Student: How does a small protein grip a helical surface where greasy side chains lie among polar and charged ones? Our target is a flavin reductase from Micromonospora, or possibly one domain of it.

Target: MTGQHPPRYAGGPCFTCGRPWPCFERQVASLVEFAGMGDLLVAYMGDWYRLGVEERRRRGLPFDPELEARHLGWLDMVLPARGEQRGGDG

Starting minibinder: SISDRVIEALKNKKELTELIKELQEELKKEGFSEDTTYRIALQVAAEILAGGIKPSSDSSEFISKVIKVAKSLAKKPDKNLTYREIKKALKSL

Predicted complex (target, then binder):
């Protein structure tokens, strides 16, 4: 396993620890991997979220109302552009 | 070598994750909510990686300092700890 804590499938639990993905360990690993590249990290997690919506639908799984927040919400706590209001954003 | 840099980066990720998990546990023992604990722990990790915090070699000492900062933040009547507020408080480490 070259990546730390991959999802078992898009929109599913972490393969390694079983918690909802991205788990804490995946979030930390992503911060390391995308250091200085916050916009790419947002896009990366957005892509996993979109794939997760499709995969859960394909598998017949219930809609997960926390899926978007789980993939993208944590970024507000750690990326300056997402966690701060600049004067232009209202 | 490049191979050594990759191995070192993987070690740093594991060491950082273990430190931050320990911090989470200690914050919970102090009575912080799961959400507050999570937000502080994740931002501490981000600041270490960005070079804004250098943890002491003694993880217990570092964790104690973070807890003191967290208690200071919790005294403010703010319904959510913002990225900027946590970052400003963590500068004291």
């Amino acid at each position: 396993m070259t990546g730390q804590h991959p999802p078992r499938y898009a929109g599913g639990p972490c393969f390694t620890c079983g918690r909802p993905w991205p788990c804490f360990e995946r979030q930390v690993a992503s911060l390391v991997e995308f250091a200085g590249m916050g916009d790419l990290l947002v896009a990366y997690m957005g892509d996993w979220y979109r794939l997760g919506v499709e995969e859960r639908r394909r598998r017949g799984l219930p809609f997960d109302p926390e899926l978007e927040a789980r993939h993208l919400g944590w970024l507000d706590m750690v990326l300056p552009a997402r966690g701060e209001q600049r004067g232009g954003d209202g | 070598s490049i191979s050594d840099r990759v191995i070192e980066a993987l070690k740093n990720k594991k060491e950082l994750t273990e430190l931050i998990k320990e911090l989470q546990e200690e914050l919970k023992k102090e009575g912080f909510s799961e959400d507050t604990t999570y937000r502080i722990a994740l931002q501490v990790a981000a600041e270490i990686l960005a070079g804004g915090i250098k943890p002491s070699s003694d993880s217990s000492e570092f964790i104690s300092k973070v807890i003191k900062v967290a208690k200071s933040l919790a005294k403010k009547p703010d319904k959510n700890l913002t990225y900027r507020e946590i970052k400003k408080a963590l500068k004291s480490l």

Tutor: It has to cover nonpolar atoms without stranding polar groups away from water. Every structure and outcome here is a computational prediction, unchecked by experiment. Mutations are always in the binder, and the residues they touch are the target's.

Student: What does p.Arg39Ser do, in the binder's second helix?

Tutor: The starting design has no reliable pose, so Arg39 has no assignable partner. The prediction hardly moves. Serine leaves the pose unsettled, and the start remains the current lead.

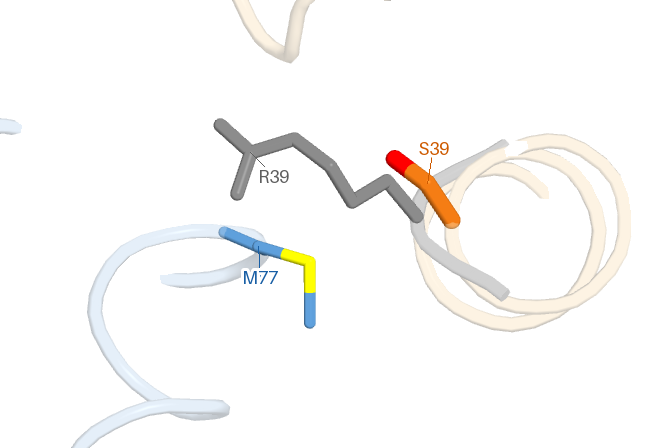
The p.Arg39Ser mutation near target Met77, with the old side chain gray, the new one orange and target residues blue. Each close-up shows one of several predicted models, with close polar atoms joined by dashes; some don't hold up in repeat predictions, and the text doesn't count them.

Student: And p.Arg39Thr?

Tutor: Replacing the same unplaced arginine leaves the modelled interaction about level. Neither small hydroxyl side chain settles the pose, so neither is kept.

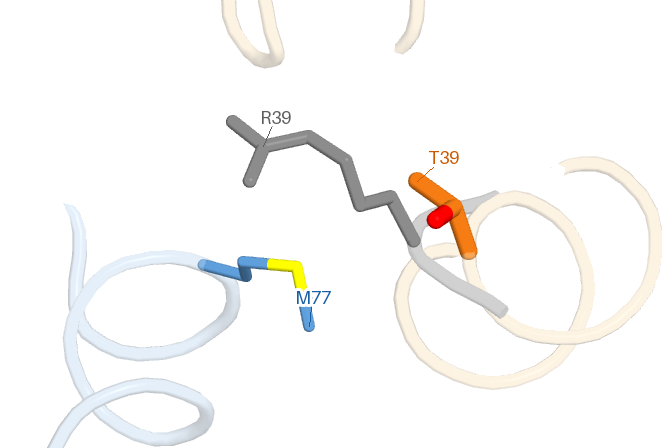
The p.Arg39Thr mutation near target Met77.

Student: What about p.Leu16Val/p.Ile20Asn/p.Tyr38Ala, across the first two helices?

Tutor: None of the three has a known partner. The variant is predicted to bind worse and still lacks a dependable pose. Losing nonpolar bulk may hurt, but the mutations cannot be separated.

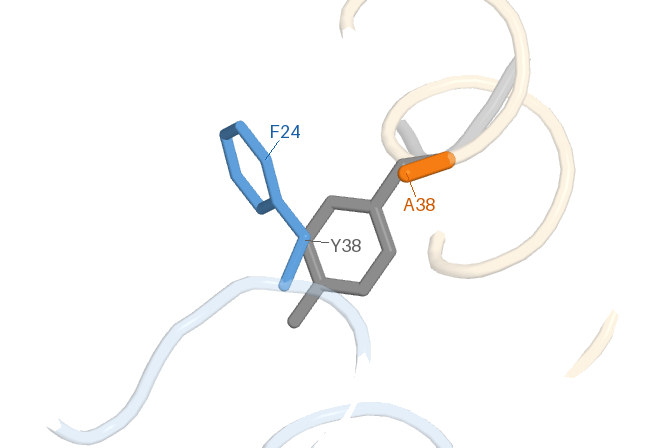
The p.Tyr38Ala mutation near target Phe24, with the old binder laid onto the new pose.

Student: Does p.Gln43Asp change things?

Tutor: Gln43, in the second helix, has no established contact. The acid comes out behind in the prediction, with placement still uncertain. Aspartate's poor helix propensity could contribute.

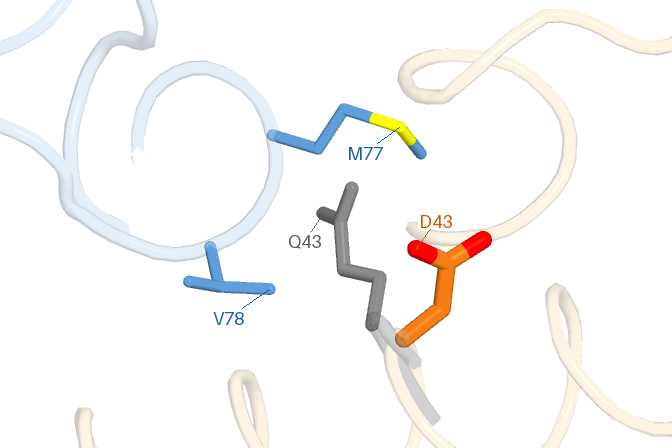
The p.Gln43Asp mutation near target Met77 and Val78.

Student: And p.Ala45Glu, in that helix?

Tutor: Ala45's partners are likewise unknown. The modelled interaction gets weaker, and without a trustworthy pose no contact explains why.

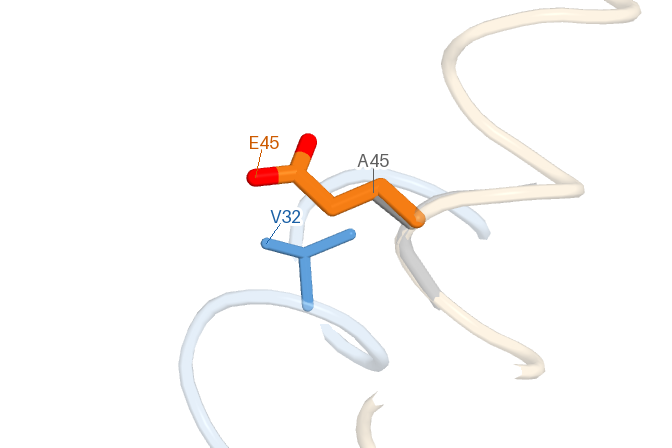
The p.Ala45Glu mutation near target Val32, with the old binder laid onto the new pose.

Student: How does p.Lys13Met/p.Tyr38Lys/p.Arg84Phe fare?

Tutor: These lie in the first, second and fourth helices, with no defined contacts. Together they are predicted to bind worse. The pose stays unresolved and the cause unclear, so we keep the start.

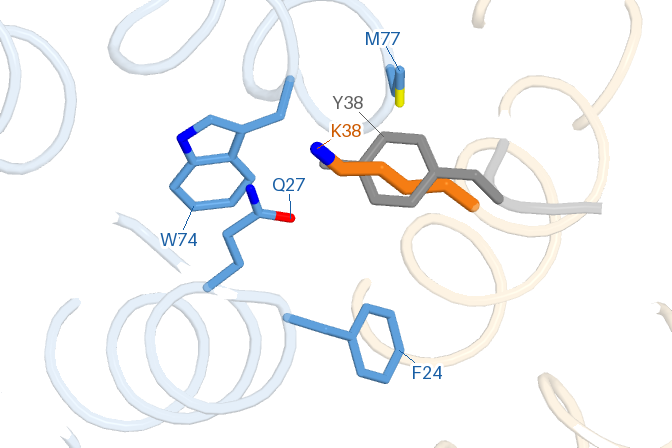
The p.Tyr38Lys mutation near target Phe24, Gln27, Trp74 and Met77.

Student: What happens with p.Thr17Ile/p.Tyr83Asp?

Tutor: Neither Thr17 in the first helix nor Tyr83 in the fourth has an assigned partner. The modelled interface improves, and this becomes the current lead. A credible pose appears, with Ile17 grazing Val28 and Asp83 resting against Met77. Isoleucine plausibly suits a valine neighbor better than threonine does, but the credit belongs to the pair.

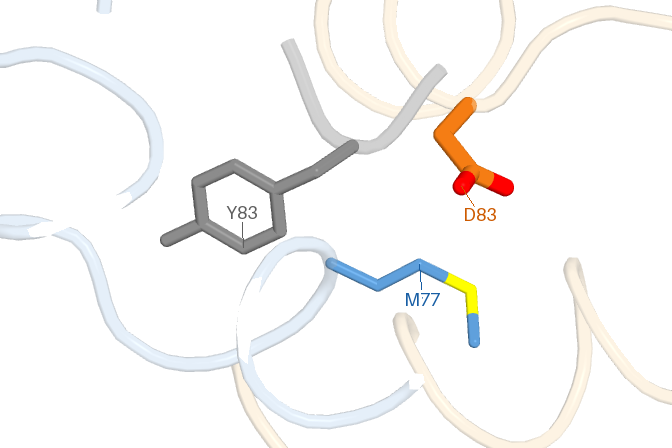
The p.Tyr83Asp mutation near target Met77, with the old binder laid onto the new pose.

Student: On that background, what does p.Leu16Tyr do?

Tutor: Leu16, in the first helix, only brushes Val32. Tyrosine comes out ahead in the prediction and is carried forward. It lies against both Val28 and Val32, while binder Leu42 loses touch with Gln27. The ring's wider coverage may help in this setting.

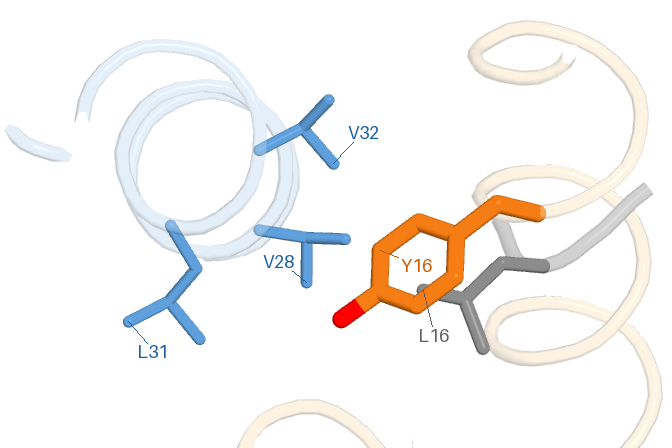
The p.Leu16Tyr mutation near target Val28, Leu31 and Val32.

Student: And p.Tyr38Phe, which removes just a hydroxyl?

Tutor: Tyr38, in the second helix, contacts Phe24, Gln27 and Met77, and hydrogen-bonds to Gln27. The modelled interaction gets far weaker, and the pose becomes unreliable. Perhaps a bulky ring beside that glutamine fits only when it offers a polar partner.

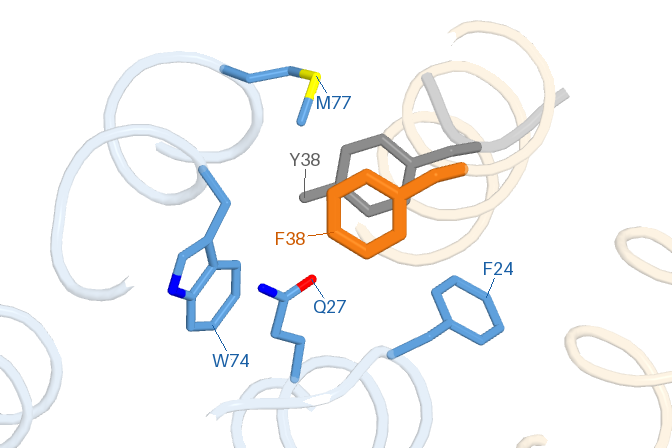
The p.Tyr38Phe mutation near target Phe24, Gln27, Trp74 and Met77.

Student: What about p.Ala46Lys?

Tutor: Ala46, in the same helix, nestles against Val78. With lysine the modelled interface deteriorates sharply, and no firm pose remains. A long, charged side chain probably fits badly in that close, greasy spot.

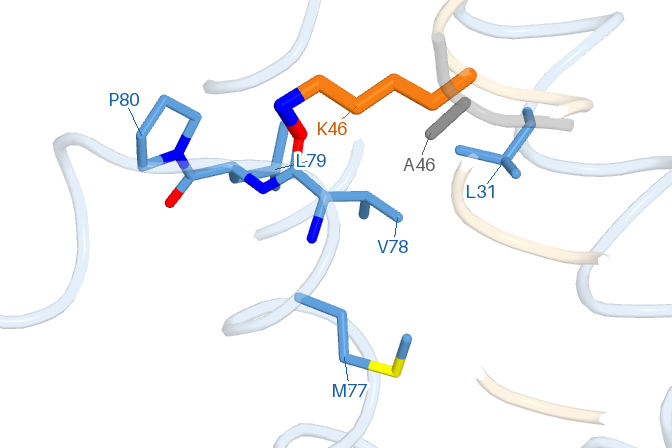
The p.Ala46Lys mutation near target Leu31, Met77, Val78, Leu79 and Pro80.

Student: And p.Gln24Lys/p.Leu42Trp?

Tutor: The binder's Gln24, in the first helix, touches the target's Phe24. Leu42, in the second, meets Phe24, Trp74, Met77 and Val78. This variant is predicted to bind far worse and loses its defined pose. Tryptophan may overfill the space, though the new charge could also matter.

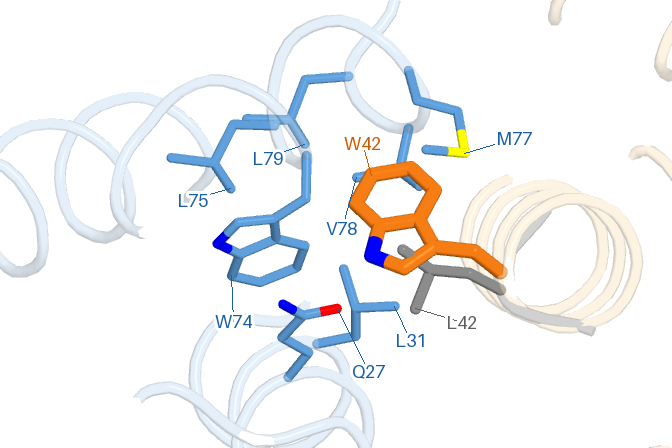
The p.Leu42Trp mutation near target Gln27, Leu31, Trp74, Met77 and Val78, with the variant laid onto the earlier pose.

Student: What does p.Lys13His do?

Tutor: Lys13, in the first helix, touches Thr2, Ala29, Val32 and Glu33. It forms a salt bridge with Glu33, yet lies near the like-charged Arg26. Histidine falls behind in the prediction. Only the Val32 contact survives, so its shorter reach and mostly neutral ring may cost more than easing the repulsion gains.

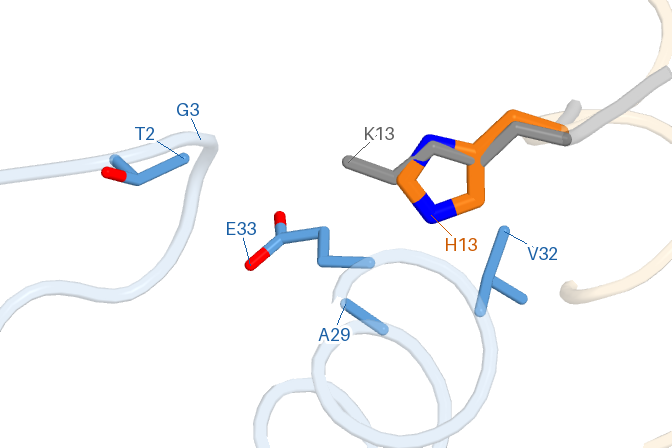
The p.Lys13His mutation near target Thr2, Ala29, Val32 and Glu33.

Student: How about p.Ala9Asp/p.Ile17Leu/p.Leu49Phe?

Tutor: Ala9, in the first helix, has no lasting partner, and Ile17 now touches Ala29. Leu49, in the second helix, contacts Leu31 and Val32. The modelled interaction gets weaker. Asp9 stays unengaged, Leu17 shifts to Val28, and Phe49 keeps only Val32. Binder Leu42 regains Gln27, while Lys13 stops packing against Glu33. Losing Leu31 might matter, but no single mutation can be blamed.

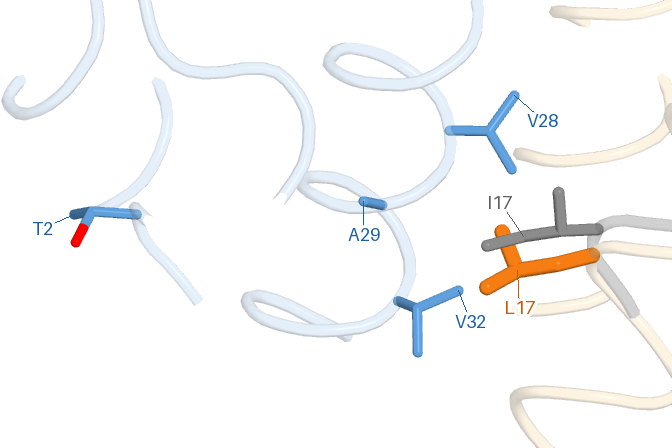
The p.Ile17Leu mutation near target Thr2, Val28, Ala29 and Val32.

Student: And p.Ile17Ser/p.Leu42Thr?

Tutor: Ile17 rests on Ala29, and Leu42 on Phe24, Trp74, Met77 and Val78. The pair comes out far behind in the prediction, with no convincing pose. Both mutations trade greasy bulk for a small hydroxyl side chain, which likely covers this surface poorly.

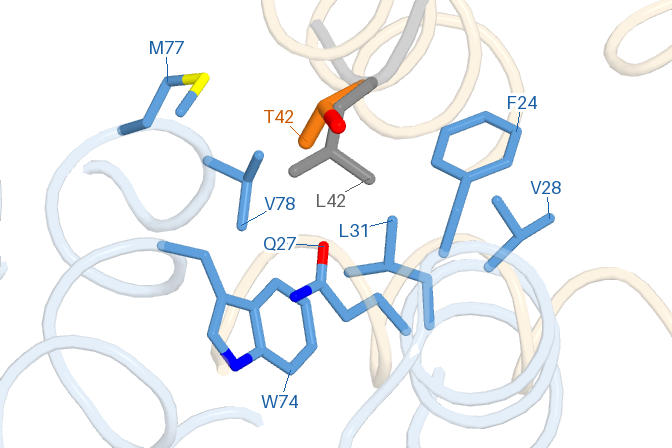
The p.Leu42Thr mutation near target Phe24, Trp74, Met77 and Val78, with the variant laid onto the earlier pose.

Student: What does p.Leu42Gly do alone?

Tutor: It removes the side chain from that same cluster. The modelled interface deteriorates greatly, and the pose is lost. This round isolates position 42: glycine presumably leaves a cavity and may loosen the helix too.

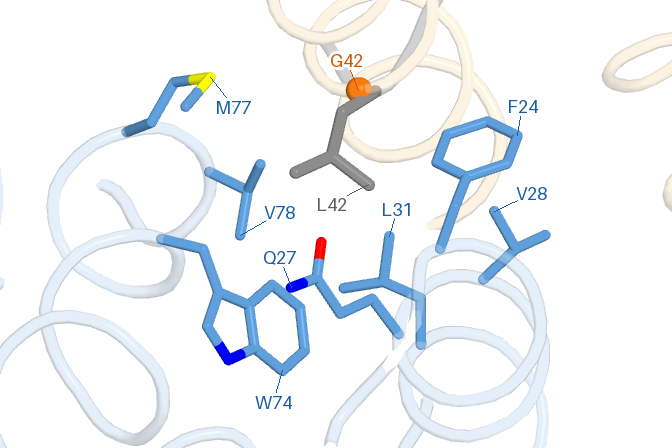
The p.Leu42Gly mutation near target Phe24, Trp74, Met77 and Val78, with the variant laid onto the earlier pose.

Student: What about p.Tyr38Asn/p.Gln43Leu/p.Lys65Asp?

Tutor: Tyr38 has its Gln27 hydrogen bond and its contacts with Phe24 and Met77. Gln43 touches Met77, and Lys65, in the third helix, has no regular partner. The trio is predicted to bind better and becomes the current lead. Asn38 keeps only Phe24, Leu43 lies against Met77, and Asp65 stays clear. Elsewhere in the binder, Leu42 gains Gln27 and Lys87 hydrogen-bonds to the Met77 backbone, while Lys13 and Lys21 lose packing against Glu33 and Glu25, respectively.

Leucine may suit methionine better than glutamine does, though no mutation is isolated. Evidently the hydrogen bond from position 38 is dispensable with this smaller polar residue and its companions.

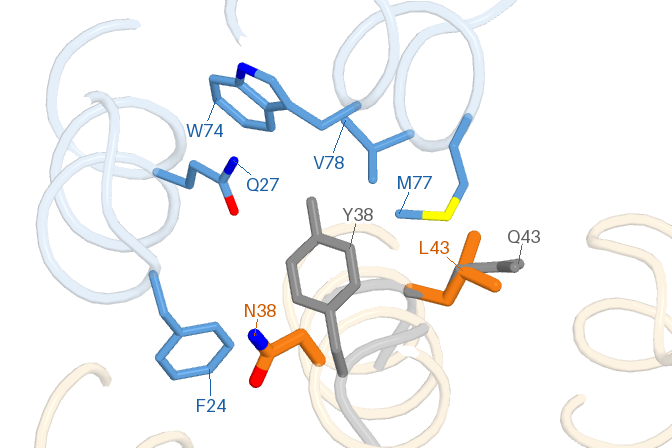
The p.Tyr38Asn and p.Gln43Leu mutations near target Phe24, Gln27, Trp74, Met77 and Val78.

Student: And p.Tyr16Leu, restoring the original residue?

Tutor: Tyr16 by now touches only Val32. The modelled interaction gets stronger, so leucine is kept. It holds Val32, and binder Ile17 gains Val28 and Val32, although Lys13 loses its salt bridge with Glu33. The smaller residue may let Ile17 settle closer. Since tyrosine is favored in the earlier round, the preference seems to depend on the surrounding residues.

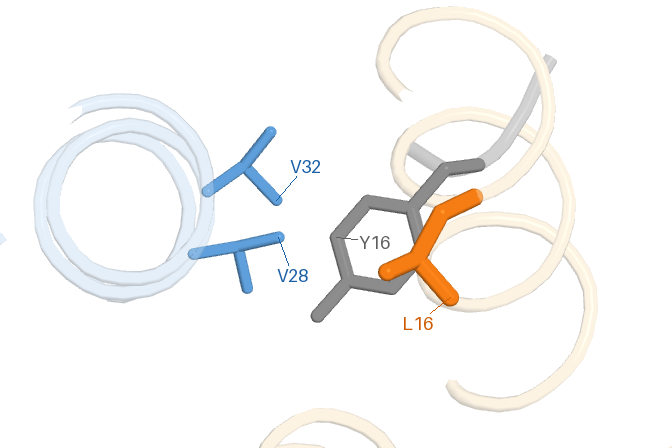
The p.Tyr16Leu mutation near target Val28 and Val32.

Student: What does p.Lys14Arg do?

Tutor: Lys14, in the first helix, makes no persistent contact. The prediction is essentially unchanged. Arginine keeps the charge and also finds no partner, so the current lead stands.

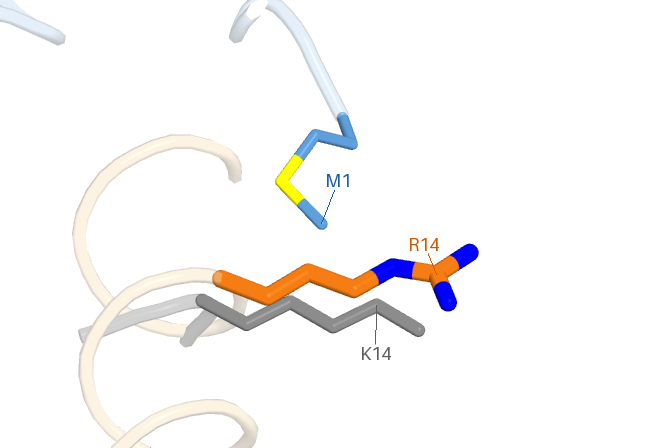
The p.Lys14Arg mutation near target Met1.

Student: Which design is best overall?

Tutor: The one carrying p.Thr17Ile/p.Tyr38Asn/p.Gln43Leu/p.Lys65Asp/p.Tyr83Asp. It is predicted to bind far better than the start, with a confidently modelled interface.

Final design: SISDRVIEALKNKKELIELIKELQEELKKEGFSEDTTNRIALLVAAEILAGGIKPSSDSSEFISDVIKVAKSLAKKPDKNLTDREIKKALKSL

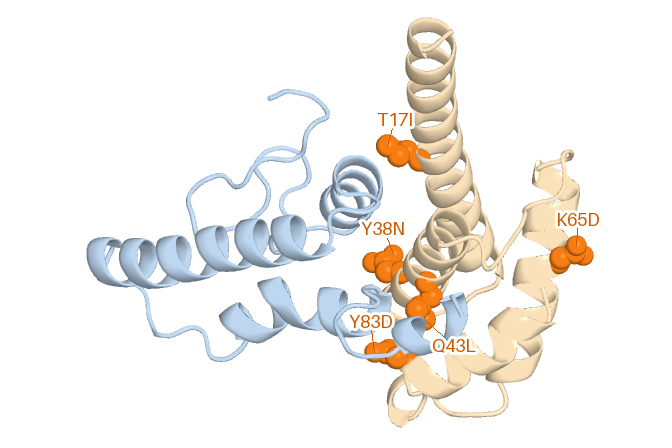
The final complex, with the target pale blue, the binder pale orange and side chains that differ from the start as orange spheres.

Student: So what does this target want from a binder?

Tutor: The predictions favor medium-sized aliphatic side chains over its nonpolar patch. Binder Leu42 is central, touching target Phe24, Gln27, Val28 and Met77. Binder Leu16, Ile17, Ile20 and Leu49 together cover target Val28, Leu31 and Val32, while Leu43 meets target Met77 and little Ala46 fits against target Val78.

Around that core, the favored binder has a polar residue at 38 and lysine at 13. Its Lys21 and Glu34 form salt bridges with target Glu25 and Arg19, and its Lys87 hydrogen-bonds to the target's Met77 backbone, though none of these three is varied.

The predictions argue against glycine at binder position 42, a long charged residue at 46, phenylalanine at 38 and histidine at 13. Tryptophan or threonine at 42 also looks unfavorable, but that evidence comes only from combined mutations.